# Side-chain changes in an antibody against a bacterial monooxygenase family protein

The target was a bacterial antibiotic biosynthesis monooxygenase family protein.

Target sequence: MITESVILSVKPGLEQESEACFKQDSTLIASIDGYLEHRLQTCIEHPGEYLLTVEWETLHTVGFRKSKQYVEWKEMLHHFYEPFPNVLHDQTIFSNHK

Starting antibody Fv, with heavy (H:) and light (L:) chains each numbered sequentially: VH: QVQLVQSGAEVKKPGSSVKVSCKASGYTFTSHAIHWVRQAPGQGLEWMGWIFPDNGETQYNEKFKGRVTITADKSTSTAYMELSSLRSEDTAVYYCARSFRGIYYWGQGTTVTVSS VL: DIQMTQSPSSLSASVGDRVTITCKASQNLDNRLAWYQQKPGKAPKSLISSASTLQSGVPSRFSGSGSGTDFTLTISSLQPEDFATYFCQQTLDWPDTFGQGTKVEIK

Structure prediction before any mutation:
Amino acid sequence: MITESVILSVKPGLEQESEACFKQDSTLIASIDGYLEHRLQTCIEHPGEYLLTVEWETLHTVGFRKSKQYVEWKEMLHHFYEPFPNVLHDQTIFSNHK
Amino acid sequence: QVQLVQSGAEVKKPGSSVKVSCKASGYTFTSHAIHWVRQAPGQGLEWMGWIFPDNGETQYNEKFKGRVTITADKSTSTAYMELSSLRSEDTAVYYCARSFRGIYYWGQGTTVTVSS
Amino acid sequence: DIQMTQSPSSLSASVGDRVTITCKASQNLDNRLAWYQQKPGKAPKSLISSASTLQSGVPSRFSGSGSGTDFTLTISSLQPEDFATYFCQQTLDWPDTFGQGTKVEIK
């Protein structure tokens, strides 16, 4: 499993609109082969900052940014964000669960 | 109203380059991809690539073997397609198109003729 | 690349006829298919998206159906302005690919 993560910094005053648009369009990410789950979390310390995480089966299938769905997602959402999102991919090496 | 206005027709010699412009209006230029699609006389449509003007990100059809370069100028809301090392089979109408939700909104087309 | 095969390549029809054009994909598209109309010397015009969604301003005599690999554009009662070439486009994956076109001519 590969975790894709990105900090989304929403332009001031657009927070509610960006959240509504994200929810409406979140199925674009879910339609990609190898998708497992995703979540959008707001940063408590920095209003207007969000953490998007997407779980993928493998790095080989982490293909969202190569997909047509990526272009569609950018057209609907990317104008909310400044600066450009920087995407990272991580592999779990340890987890502990209560 | 969305409008895409392309530069005028061009006649070129084999081995040269052509640069076609596409000026956009009626929408937020940086929020949509611009695609380039060509159509040879009596033939179907052939996708060449796209640019996303907000960060200049591109994707190209490998068929063109690095001969195509797509750029955008945010200050003028204009996209450009440059095709190098022209051949007679590059004679076609070249369209720019703005995409939204998988649907293209097309410019009027630019005829490029490559005469041997 | 996803191959798109249209049939027929051309047809002759009269005003009022029901016209059916088919498009076959080399792999499953789900509903990611669009239809365009093109008249000579003009840019293509969008008719149908997502296999069956009629675009704004397109007459209701146009309809799209199908999913997966087999898709159909139907004109229920052909009008004089419908004599044109029609293309399908897969919208699933890069590169974009188009059917070779179906020319609808006056009989």

All structures and binding effects described here were predicted by computer, and none was measured.

## 1. Position L:32

The first candidate changed R to P at position L:32, in CDR-L1, and the modelled interaction became much weaker. L:R32 had rested against target Q69 and formed a salt bridge with target E72. Proline has no charge and restricts the backbone, either of which could have mattered, but the candidate could not be placed reliably on the target. The starting design was kept.

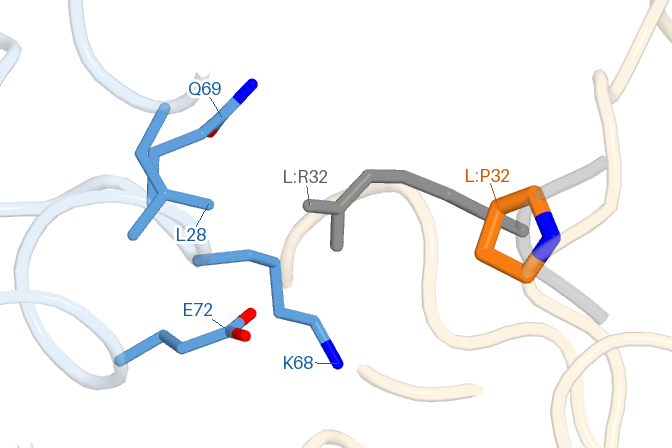
R to P at position L:32, with the old side chain gray, the new one orange and target K68, Q69 and E72 blue. Here and below, any dashes link polar atoms that lie close in one sampled model; the text goes by what most predictions agree on, which may be fewer bonds.

## 2. Position H:99

Changing S to N at position H:99, in CDR-H3, was expected to reduce affinity. The serine had made a hydrogen bond to target E75. Asparagine can also donate hydrogen bonds, but its larger amide may not have fitted the same space. No dependable model of the complex emerged to confirm this, and serine stayed.

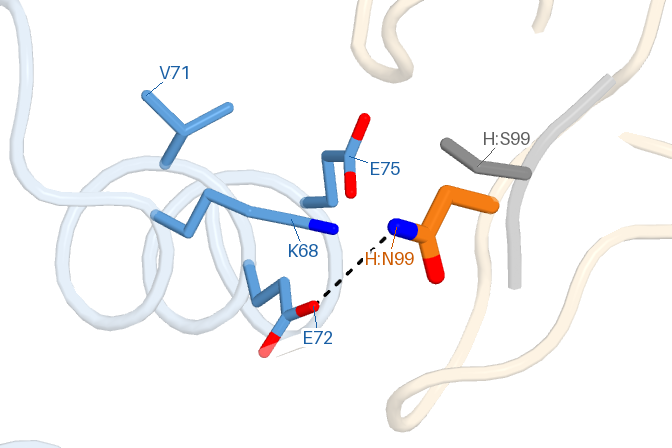
S to N at position H:99, near target V71, E72 and E75.

## 3. Positions H:57, H:99, H:100 and L:32

This candidate combined E to D at position H:57, S to R at H:99, F to Y at H:100 and R to P at L:32. Predicted binding fell sharply, and the set was discarded.

In CDR-H2, H:E57 had hydrogen-bonded to target Y70 and paired with target K74, while H:F100 had only grazed target E75. The changes also removed the serine that bonded to target E75 and the arginine that paired with target E72. The new arrangement was too uncertain to read. Proline had already been damaging alone, so the other changes could not be judged.

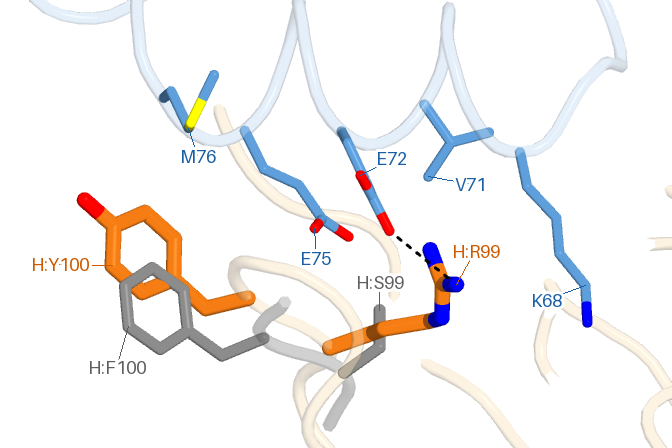
S to R at position H:99 and F to Y at H:100, with target E72, E75 and M76.

## 4. Position H:32

Predicted affinity was about the same after a change of H to Y at position H:32, in CDR-H1. Histidine and tyrosine both lay against target E75, suggesting that either ring could supply this contact. The change was not adopted here.

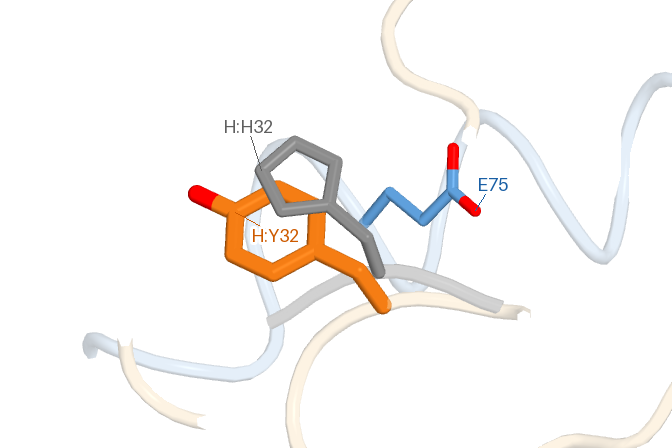
H to Y at position H:32, beside target E75.

## 5. Positions H:33, H:55, L:32 and L:93

The changes were A to S at position H:33, N to D at H:55, R to Y at L:32 and D to S at L:93. Together they left the modelled interaction about as strong as before.

H:D55 kept the contact with target F84 and added a salt bridge to target K74 and a hydrogen bond to target H78, which now also touched H:F52 and H:D54. However, H:33 lost its backbone hydrogen bond to target E75, and L:Y32 traded the salt bridge with target E72 for a hydrogen bond to target Q69. L:93 remained peripheral. Gains and losses may have cancelled, and the starting design remained the best design so far.

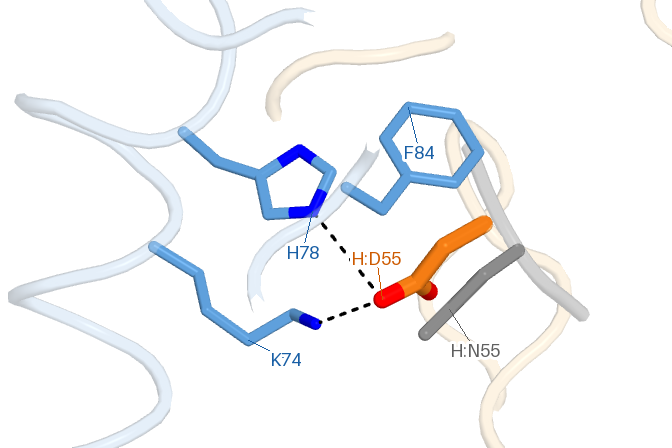
N to D at position H:55, with target K74, H78 and F84.

## 6. Position H:31

A change of S to Y at position H:31, in CDR-H1, was expected neither to help nor to hurt. Serine had only brushed the target, whereas the larger tyrosine settled against target H79. That added contact was apparently worth little, and serine was retained.

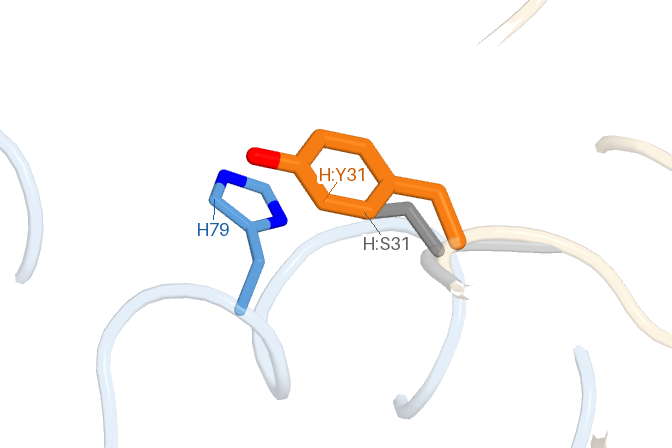
S to Y at position H:31, next to target H79.

## 7. Position L:94

With W changed to F at position L:94, in CDR-L3, the modelled interaction got stronger. The smaller ring kept the contacts with target S67, K68 and V71, and its backbone gained a hydrogen bond to the backbone of target K66. Target K68 lost its bond to the L:Q90 backbone but gained a hydrogen bond with H:Y104 and a backbone-to-backbone bond with L:L92.

Phenylalanine may have let the surrounding loops fit better around this lysine while preserving aromatic packing. This candidate became the best design so far.

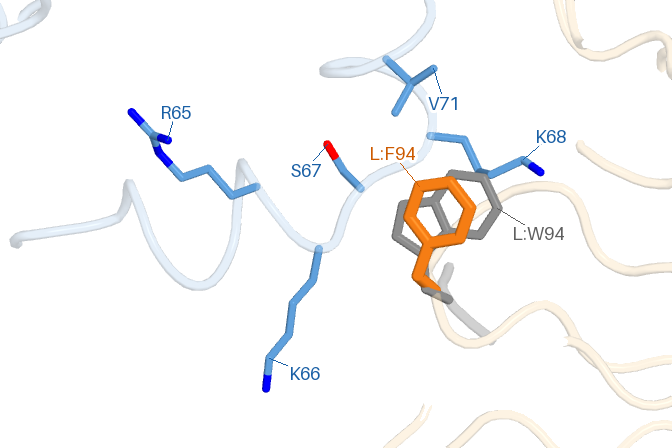
W to F at position L:94, with target K66, S67, K68 and V71.

## 8. Position H:101

Changing R to E at position H:101, in CDR-H3, made little difference to predicted binding. Arginine had leaned on target M76, while glutamate found no lasting partner, and H:F52 lost its contact with target E75. Tolerance of a charge reversal suggested that this side chain contributed little. The change was not carried forward.

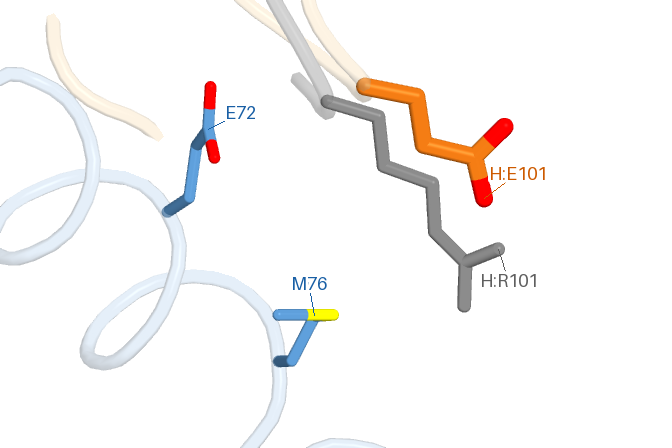
R to E at position H:101, near target E72 and M76.

## 9. Positions H:31, H:52, H:57 and L:94

This candidate carried S to D at position H:31, F to E at H:52, E to D at H:57 and F to Q at L:94. It was expected to reduce affinity greatly and was dropped.

H:F52 had covered target K74, E75, H78 and F84, and L:F94 had covered target S67, K68 and V71. Both rings gave way to polar side chains, the acid reaching target Y70 and K74 was shortened, and a new acid appeared near target E75. Lost packing or charge repulsion could have been responsible, but without a trustworthy bound structure the cause stayed open.

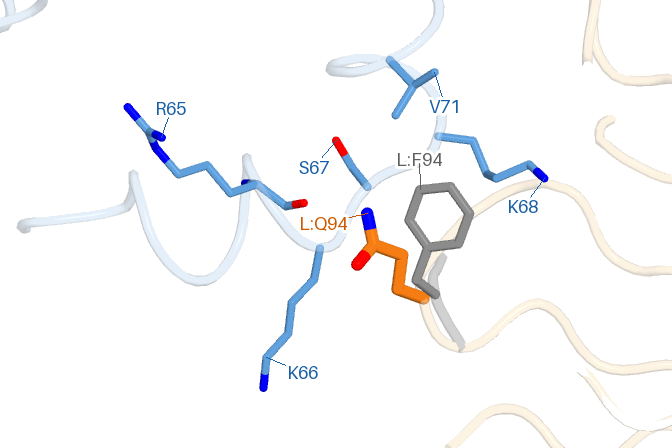
F to Q at position L:94, with the candidate laid onto the earlier design's pose beside target S67, K68 and V71.

## 10. Position H:100

The modelled interaction held steady with F changed to L at position H:100, in CDR-H3. Both hydrophobic side chains merely skimmed target E75, so there was probably little to gain or lose. Phenylalanine stayed.

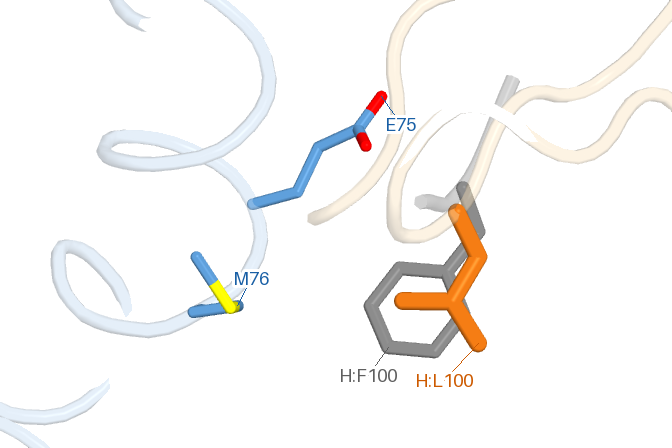
F to L at position H:100, with target E75 and M76.

## 11. Position H:55

Made alone, the change of N to D at position H:55, in CDR-H2, was expected to enhance affinity. Asparagine had simply rested on target F84. Aspartate kept that contact, formed a salt bridge with target K74, and both touched and hydrogen-bonded to target H78. Neighbouring H:D54 also engaged that histidine.

Aspartate adds negative charge with almost no change in size, which plausibly suited a site offering a lysine and a histidine. The other changes in candidate 5 may have masked this benefit. The best design so far now held both L:F94 and H:D55.

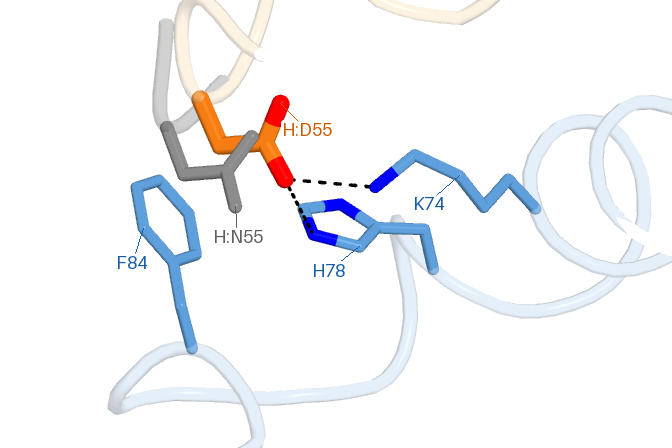
N to D at position H:55, beside target K74, H78 and F84.

## 12. Positions H:32, H:52, H:54 and H:104

Here H to I at position H:32 came with F to Y at H:52, D to G at H:54 and Y to L at H:104. The modelled interaction became far weaker, and none was kept.

H:I32 touched target E75, but H:Y52 held only target K74, giving up E75 and H78. Glycine at H:54 lost contact with target H78 and F84, and leucine at H:104 had no hydroxyl to bond with target K68. The hydrogen bond from H:E57 to target Y70 also vanished. With losses so widespread, no single change could be blamed.

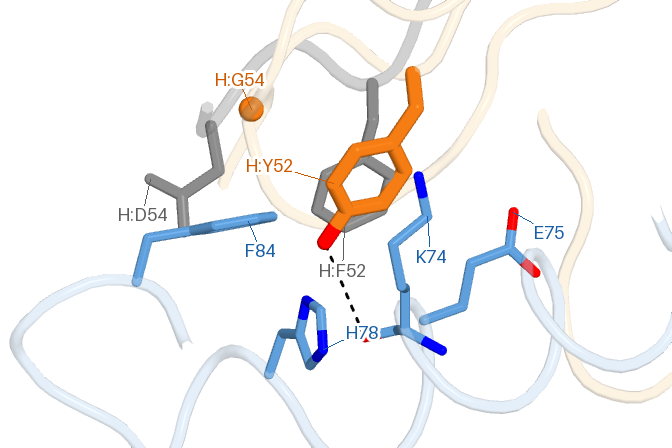
F to Y at position H:52 and D to G at H:54, with target K74, E75, H78 and F84.

## 13. Position H:99

Changing S to A at position H:99 was expected to hurt binding severely. Removing the hydroxyl eliminated the hydrogen bond to target E75. Packing also loosened between H:W50 and target Y70, and between the CDR-H2 aspartates and target H78. Since asparagine had also fared poorly, the site seemed to need a hydrogen-bond donor that was small as well. Serine was retained.

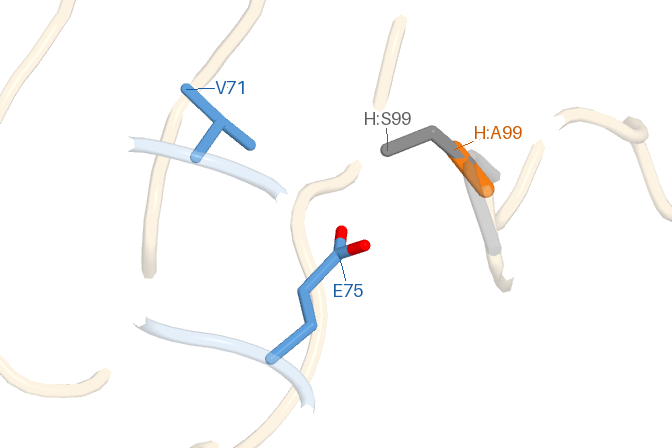
S to A at position H:99, near target V71 and E75.

## 14. Positions H:31, H:33, L:93 and L:94

This candidate joined S to Y at position H:31, A to S at H:33, D to S at L:93 and F back to W at L:94. Predicted affinity declined, so the set was rejected.

H:Y31 reached target H79, H:S33 added a side-chain hydrogen bond to target E75, and L:W94 bonded to the backbone of target S67, while L:S93 stayed marginal. Yet H:S99 lost its bond to target E75, and H:Y104 lost its bond to target K68. The new contacts may have been worth less than those they displaced.

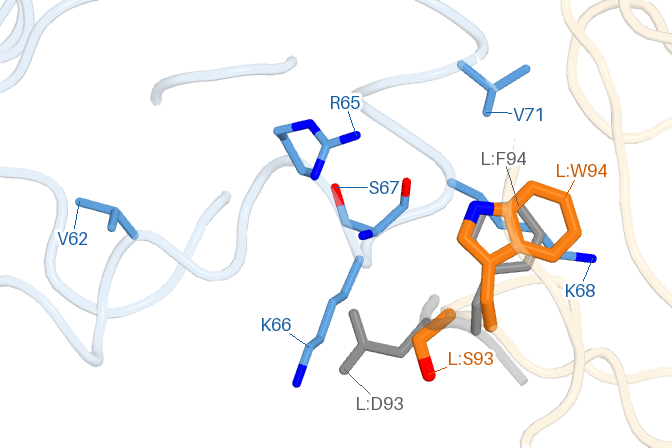
F to W at position L:94 and D to S at L:93, with target K66, S67, K68 and V71.

## 15. Position H:57

A large loss of predicted affinity followed the change of E to I at position H:57. Glutamate had hydrogen-bonded to target Y70 and formed a salt bridge with target K74. Isoleucine could do neither and lay against target R65 and K66 instead. H:W50 and H:T58 also picked up target K66, while H:F52 and H:D54 lost packing against target H78. The glutamate, which was kept, therefore seemed to hold CDR-H2 in position.

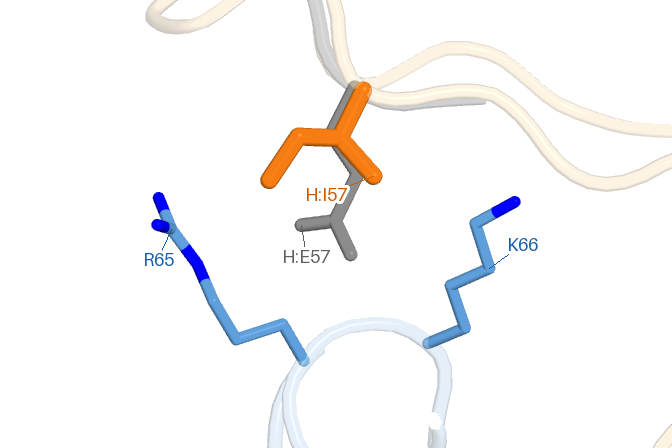
E to I at position H:57, with the old binder laid onto the new pose beside target R65 and K66.

## 16. Position L:93

Changing D to Q at position L:93, in CDR-L3, left expected affinity essentially unchanged. Both residues made only glancing contact with target K66, S67 and K68, so the negative charge apparently mattered little despite the nearby lysines. H:R101 also lost contact with target M76 at no evident cost. Aspartate stayed.

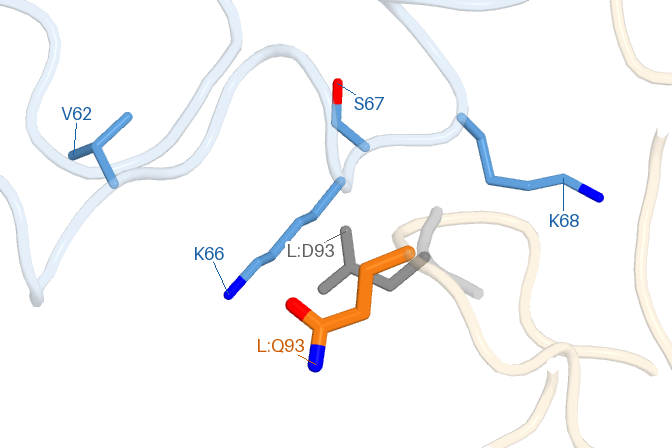
D to Q at position L:93, near target K66, S67 and K68.

## 17. Positions H:32, H:54, H:102 and L:92

The changes were H to Y at position H:32, D to N at H:54, G to S at H:102 and L to Y at L:92. The modelled interaction grew stronger, and all were kept.

In CDR-H3, H:S102 supplied a hydroxyl that hydrogen-bonded to target E72, which glycine had hardly reached. H:Y32 made fuller contact with target E75. H:N54 preserved the contacts with target H78 and F84, and L:Y92 preserved the backbone bond to target K68. The new serine bond was a plausible contributor, especially as H:Y32 had been neutral earlier, but no candidate isolated it.

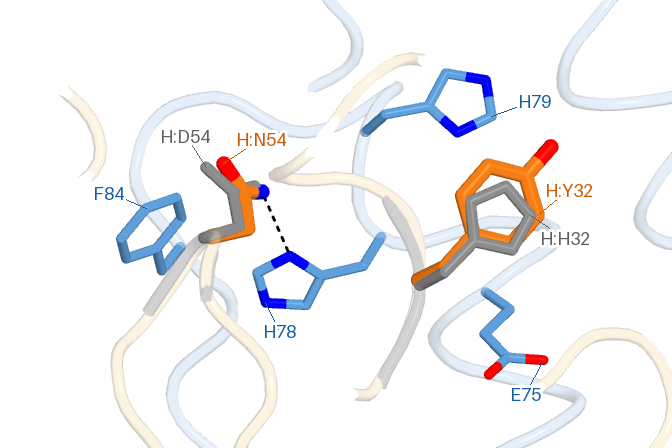
D to N at position H:54 and H to Y at H:32, with target E75, H78, H79 and F84.

## The resulting design

Candidate 17 was the best overall. Its predicted binding was far stronger than that of the starting design, with moderate confidence in the modelled interface. It differed from the start by H:Y32, H:N54, H:D55, H:S102, L:Y92 and L:F94.

Final sequences: VH: QVQLVQSGAEVKKPGSSVKVSCKASGYTFTSYAIHWVRQAPGQGLEWMGWIFPNDGETQYNEKFKGRVTITADKSTSTAYMELSSLRSEDTAVYYCARSFRSIYYWGQGTTVTVSS VL: DIQMTQSPSSLSASVGDRVTITCKASQNLDNRLAWYQQKPGKAPKSLISSASTLQSGVPSRFSGSGSGTDFTLTISSLQPEDFATYFCQQTYDFPDTFGQGTKVEIK

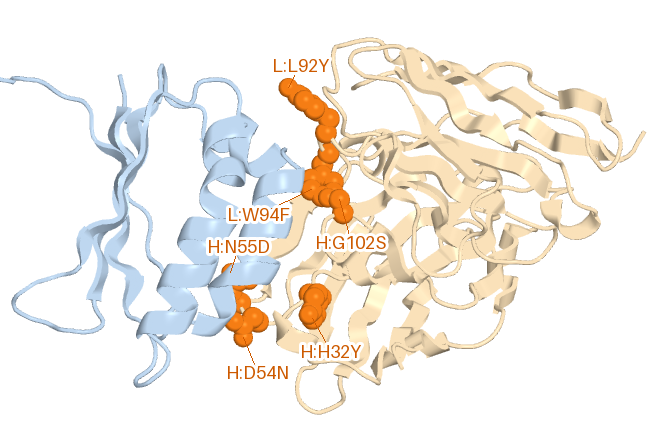
The whole final complex, with the target pale blue, the binder pale orange and side chains that differ from the start as orange spheres.

## What this target wants from a binder

The predictions favored polar partners matched to the target's charged, largely helical surface. Around target Y70, K74 and H78, that meant glutamate at H:57 and aspartate at H:55, with aspartate or asparagine at H:54. Target E75 was best served by serine at H:99 and the backbone of H:A33. Target E72 paired with L:R32 and H:S102, and target K68 with L:D96 and H:Y104.

For packing, the models favored phenylalanine over tryptophan at L:94. The rings of H:W50 and H:F52 also carried contacts, although neither was changed alone. Single changes at H:31, H:32, H:100, H:101 and L:93 made little predicted difference.

The predictions argued against proline at L:32, alanine or asparagine at H:99, and isoleucine at H:57. They also disfavored combinations that removed interface rings or gained new contacts at the expense of established hydrogen bonds to target E75 and K68.